Single mutations in a nanobody modelled against a HicB-like antitoxin

The target is an archaeal protein containing the HicB-like antitoxin domain of a toxin-antitoxin system.

Target sequence: MERMKYRVMIERDEDGTYIARVPDLPGCATEGKTRKELMKNIKEAIQAYLEALKKHGDPVPVDMVQVSV

Starting nanobody, numbered sequentially: QVQLVESGGGLVQPGGSLRLSCAASGFEVYIRYMTWVRQAPGKGPEWIATIKHAGMATYADSTKGRFTISRDNAKNTLYLQMTSLKPEDTALYYCARTSGSGTDLSEIKYRGPGTQVTVSS

All structures and binding outcomes here are computed predictions, and none has been measured.

The first variant, p.Lys109Gln, changes a CDR3 lysine that forms a salt bridge with target Asp15. It ranks lower than the starting nanobody, which remains the working design. The model cannot place the variant reliably, but a neutral amide is probably a poor substitute for a positive charge beside this carboxylate.

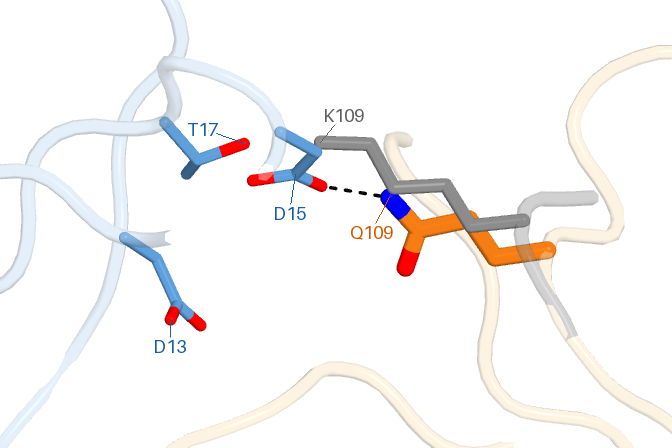
The p.Lys109Gln site with target Asp13, Asp15 and Thr17, showing the old side chain in gray, the new one in orange and target residues in blue. These views use one predicted model apiece and draw its polar contacts as dashes; the description keeps to bonds found in a majority of the models.

Next, p.Tyr110Lys replaces a CDR3 tyrosine that only grazes target Glu14 and Asp15. Predicted binding is essentially unchanged, and the mutation is not kept. Lysine stays just as peripheral, which may explain why its charge adds nothing. Elsewhere, binder Arg97 gains a salt bridge to target Glu14 and binder Ser99 meets target Lys33, without evident benefit.

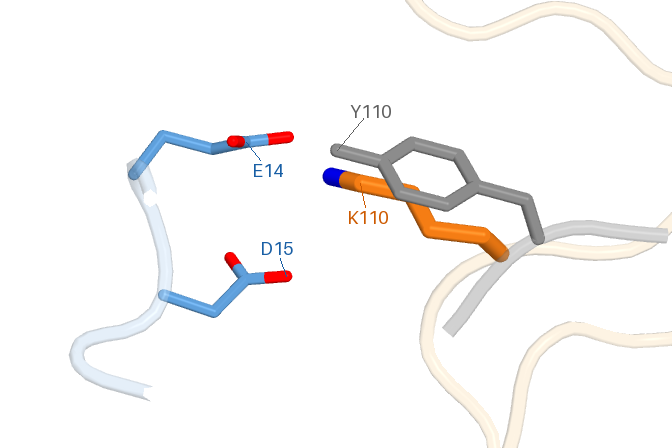
The p.Tyr110Lys site beside target Glu14 and Asp15.

In CDR1, p.Arg32Trp replaces an arginine that forms salt bridges with target Asp13 and Glu31 and rests against target Ile19. The variant ranks far lower and has no dependable modelled pose. An indole cannot pair with carboxylates as a guanidinium does, and its bulk may also fit poorly.

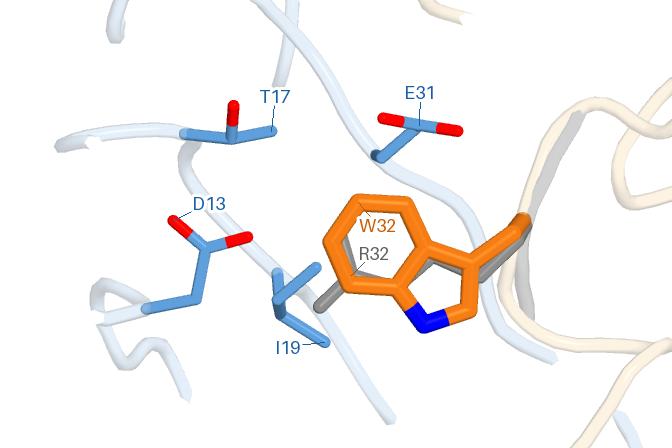
The p.Arg32Trp variant laid onto the working design's pose, with target Asp13, Thr17, Ile19 and Glu31.

The mutation p.Ser99Thr adds a methyl group to a CDR3 serine in faint contact with target Thr17 and Lys33. It is predicted to be neutral and is set aside. Threonine also brushes target Glu31, but these contacts seem too slight to matter.

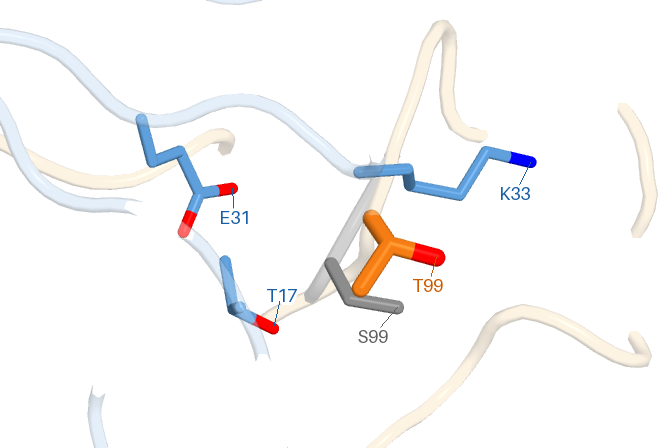
The p.Ser99Thr site with target Thr17, Glu31 and Lys33.

In CDR2, p.Ala54Asp changes an alanine that just reaches Ala48 on a target helix. This variant underperforms in silico, and its placement is uncertain. One possible reason is that the new carboxylate faces a nonpolar methyl group, with the like charge of target Glu44 nearby.

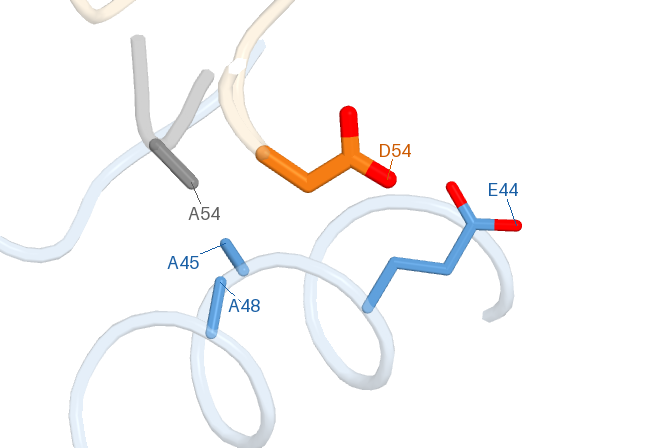
The p.Ala54Asp site with target Glu44, Ala45 and Ala48.

With p.Tyr30Glu, the change falls on a CDR1 tyrosine that lies against target Gly27 and Ala29 and hydrogen-bonds to target Arg21. Predicted binding is reduced, and no reliable pose emerges. Glutamate could in principle pair with the arginine, but it probably makes a poor cover for the glycine and alanine.

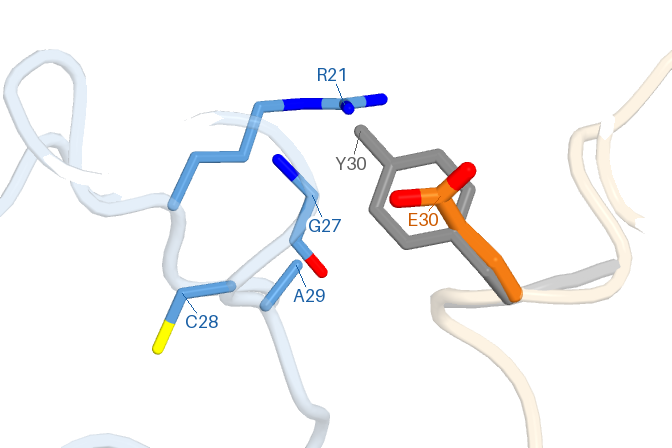
The p.Tyr30Glu site with target Arg21, Gly27, Cys28 and Ala29.

The mutation p.Thr98Ser trims a CDR3 threonine that has only marginal contact with target Glu31. It ranks about level and is not retained. Serine remains marginal, suggesting that the methyl group contributes little. Binder Ile31 gains contact with target Arg21, and binder Tyr33 a hydrogen bond to target Thr30, to no net effect.

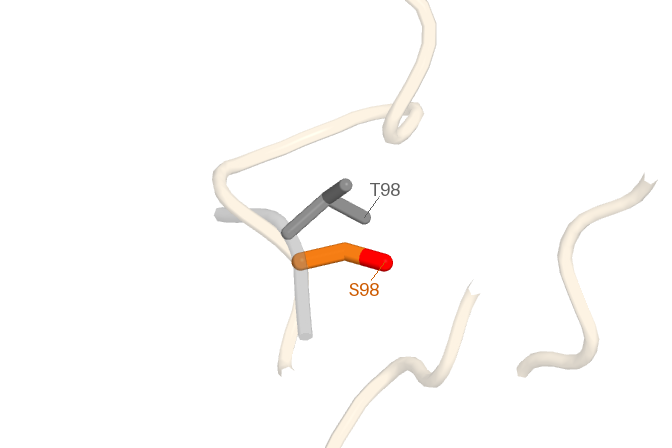
The p.Thr98Ser site, with no target residue close enough to be drawn.

Back in CDR1, p.Ile31Thr alters an isoleucine that sits against Ile19 and Ala29 on the target's strands. Predicted binding is greatly improved, and this variant becomes the working design. Threonine keeps both contacts and adds target Arg21. Binder Arg97 gains salt bridges to target Asp13 and Glu14, while binder Tyr30 loses its hydrogen bond to target Arg21 and binder Glu107 its salt bridge to target Lys33. The smaller branched side chain may let the nanobody settle more comfortably against the strands.

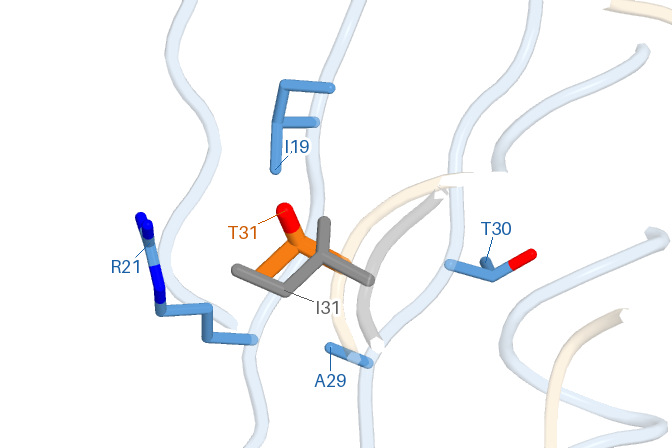
The p.Ile31Thr site with target Ile19, Arg21, Ala29 and Thr30.

The mutation p.His53Met replaces a CDR2 histidine nestled among target Thr30, Asn41, Glu44 and Ala45, with hydrogen bonds to the threonine and glutamate. By the model, the variant is far less likely to bind, and it cannot be positioned with confidence. A flexible thioether presumably reproduces neither the ring's shape nor its hydrogen bonding.

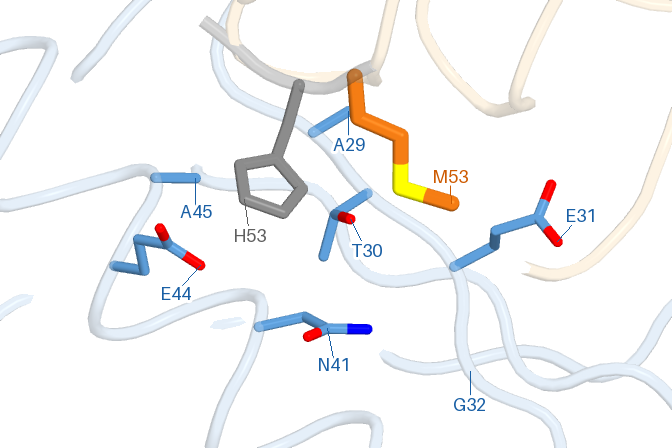
The p.His53Met variant laid onto the working design's pose, with target residues including Thr30, Asn41, Glu44 and Ala45.

In p.Tyr33Thr, the original CDR1 tyrosine leans on target Glu31, makes a backbone hydrogen bond to it, and also hydrogen-bonds to target Asn41. The mutation is predicted to be strongly deleterious. Only the backbone bond survives, suggesting that threonine is too short to replace the ring. Binder Tyr30 regains its bond to target Arg21 and binder Arg32 presses against target Asp13, but these do not compensate.

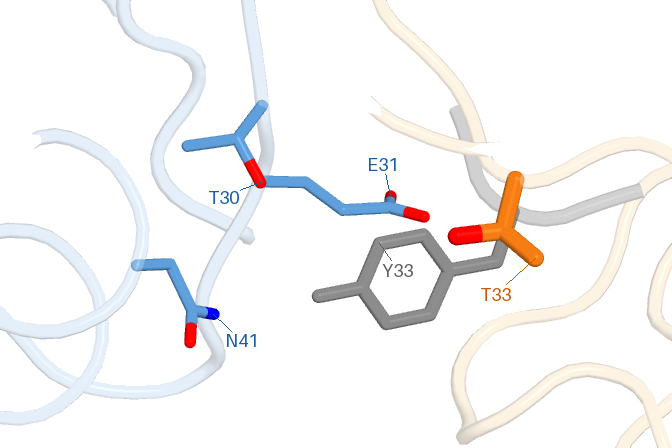
The p.Tyr33Thr site with target Thr30, Glu31 and Asn41.

The mutation p.Thr31Asp exchanges the binder threonine that contacts target Ile19, Arg21 and Ala29. It ranks far lower than the working design and yields no trustworthy pose. Despite the nearby arginine, stripping water from a carboxylate to set it against isoleucine and alanine is likely to be costly.

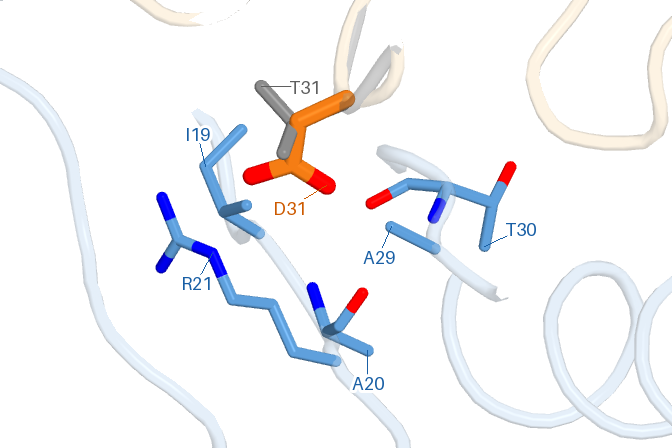
The p.Thr31Asp variant laid onto the working design's pose, with target residues including Ile19, Arg21 and Ala29.

With p.Tyr33Phe, the hydroxyl is removed from the binder tyrosine that contacts target Glu31 and hydrogen-bonds to target Asn41. The variant outperforms the working design in silico and takes its place, carrying p.Ile31Thr along. Phenylalanine keeps the packing and backbone bond to target Glu31 but gives up the bond to Asn41. The ring appears to be the useful part, and the hydroxyl may not repay the cost of its desolvation.

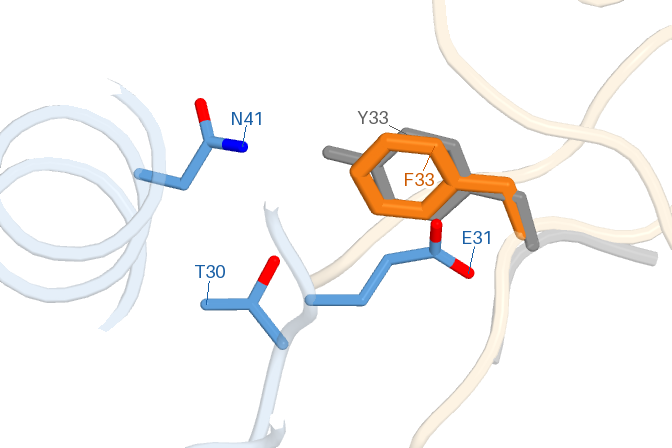
The p.Tyr33Phe site with target Thr30, Glu31 and Asn41.

The same substitution nearby, p.Tyr30Phe, affects a binder tyrosine that now simply covers target Gly27 and Ala29. Predicted binding is about unchanged, so tyrosine stays. Phenylalanine covers the same residues, implying that the hydroxyl matters little here.

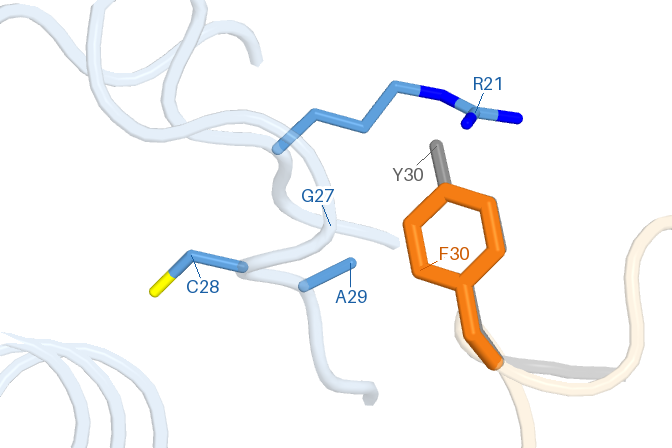
The p.Tyr30Phe site with target Arg21, Gly27, Cys28 and Ala29.

The mutation p.Tyr30Met swaps that ring over target Gly27 and Ala29 for a flexible chain. It is predicted to be neutral and is not adopted. Methionine retains only the glycine contact, while binder Arg32 gains a hydrogen bond to target Thr17. Given the glutamate and phenylalanine results, the position seems to need nonpolar surface more than aromaticity.

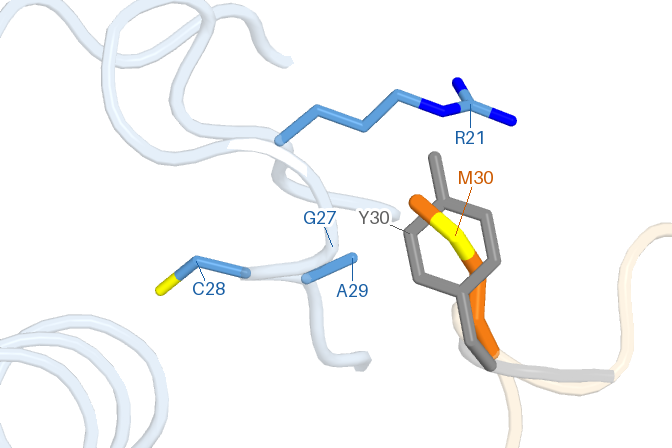
The p.Tyr30Met site with target Arg21, Gly27, Cys28 and Ala29.

In p.His53Asn, an amide replaces the binder imidazole that spans target Thr30, Asn41, Glu44 and Ala45. Predicted binding is sharply reduced. Asparagine keeps the hydrogen bond to target Thr30 and contact with Ala45, but loses the rest, including the bond to Glu44. New contacts from binder Tyr30 to target Arg21 and binder Met56 to target Ala48 do not make up the difference. Together with the methionine result, this suggests that the site needs both ring shape and polar atoms.

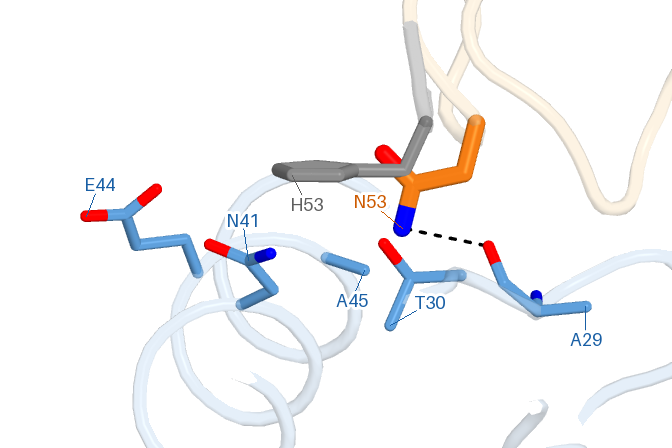
The p.His53Asn site with target Ala29, Thr30, Asn41, Glu44 and Ala45.

The mutation p.Thr31His puts a ring where the binder threonine meets target Ile19 and Ala29. The variant underperforms by a wide margin in silico. Yet histidine keeps both contacts, it and binder Tyr30 gain hydrogen bonds to target Arg21, and binder Lys52 forms a salt bridge with target Glu44. The contacts do not explain the result, although crowding would fit the earlier preference for threonine over isoleucine.

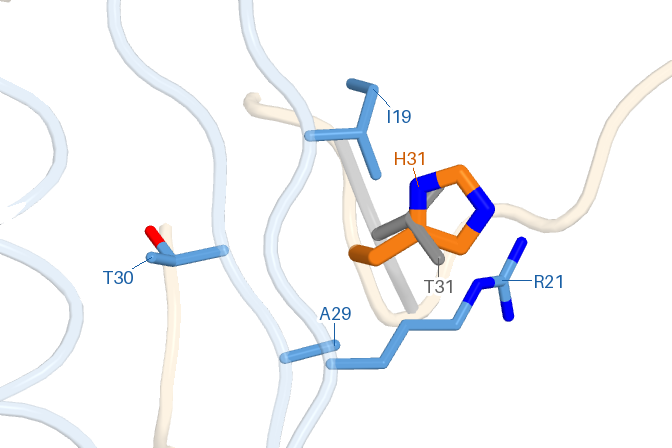
The p.Thr31His site with target Ile19, Arg21, Ala29 and Thr30.

With p.Thr31Val, a methyl replaces the hydroxyl of the same threonine beside target Ile19 and Ala29. The variant ranks about equal, and threonine is retained. Valine makes the same contacts, and binder Tyr30 recovers its bond to target Arg21. Because valine and threonine are nearly alike in shape, a compact, uncharged side chain probably matters more than the hydroxyl.

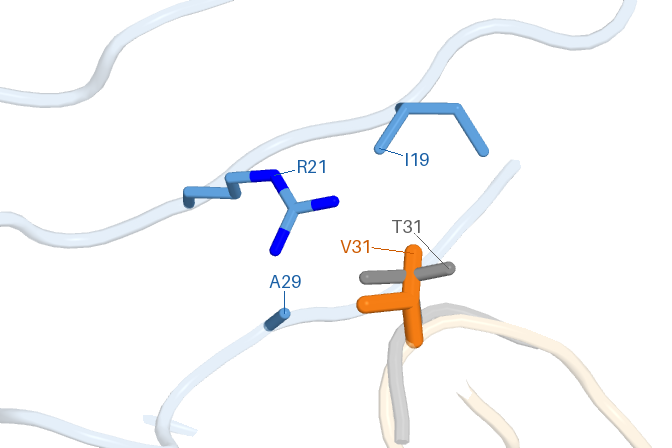
The p.Thr31Val site with target Ile19, Arg21 and Ala29.

The mutation p.Phe33Glu replaces the binder phenylalanine that lies along target Glu31 and makes a backbone hydrogen bond to it. The model rates this variant much less likely to bind. The backbone bond persists, but the packing disappears, as does a contact between binder Met56 and target Glu44. Repulsion between carboxylates probably compounds the loss of the ring.

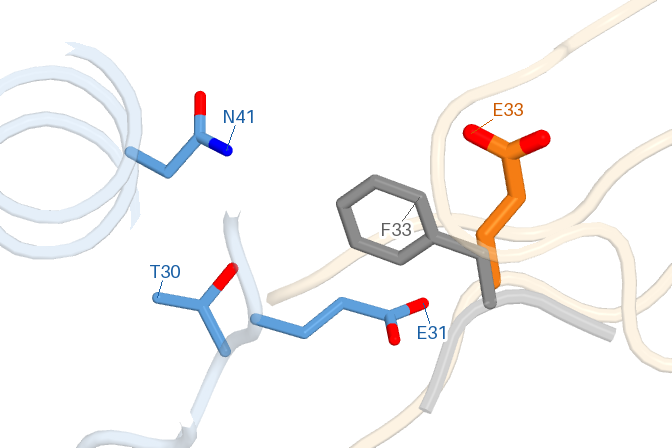
The p.Phe33Glu site with target Thr30, Glu31 and Asn41.

In p.Phe33Arg, a positively charged side chain takes the ring's place against target Glu31. The variant ranks lower. Arginine lies against that glutamate and forms a salt bridge with it, and binder Lys52 pairs with target Glu44, but the backbone hydrogen bond is lost. Complementary charge appears to make up only in part for the ring and its geometry.

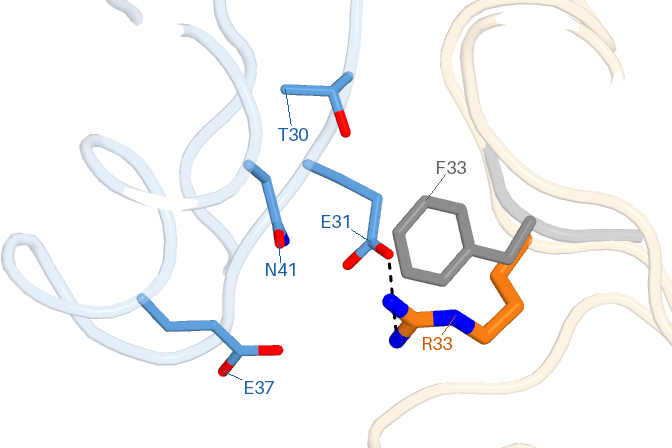
The p.Phe33Arg site with target Thr30, Glu31, Glu37 and Asn41.

The best design overall carries p.Ile31Thr and p.Tyr33Phe. It ranks far higher than the starting nanobody, and its interface is predicted with moderate confidence.

Final sequence: QVQLVESGGGLVQPGGSLRLSCAASGFEVYTRFMTWVRQAPGKGPEWIATIKHAGMATYADSTKGRFTISRDNAKNTLYLQMTSLKPEDTALYYCARTSGSGTDLSEIKYRGPGTQVTVSS

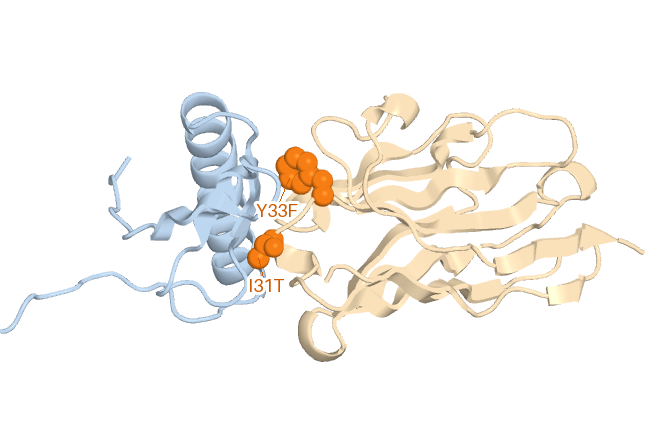
The whole final complex, with the target in pale blue, the binder in pale orange and the side chains from p.Ile31Thr and p.Tyr33Phe as orange spheres.

The predictions favor a binder anchored by CDR1 positions 31 to 33 and by His53 in CDR2. Binder position 31 does best with a small branched residue, threonine or valine, against target Ile19 and Ala29. Position 33 favors an aromatic ring along target Glu31, with phenylalanine ahead of tyrosine. Position 53 favors histidine, which links target Thr30 to the helix around Glu44. Binder position 30 is more permissive, accepting tyrosine, phenylalanine or methionine.

Around this core, the predictions favor positive charge facing the target's acidic stretch from Asp13 to Asp15. Binder Arg32 and Arg97 form salt bridges there in the final model, and lysine is preferred to glutamine at position 109 of the starting design. The changes to avoid are acidic residues at binder positions 30, 31, 33 and 54, larger residues at 31, tryptophan at 32, and loss of the ring at 33 or 53. An added hydrogen bond or salt bridge does not by itself improve predicted binding, which seems to depend more on how well the central side chains fit.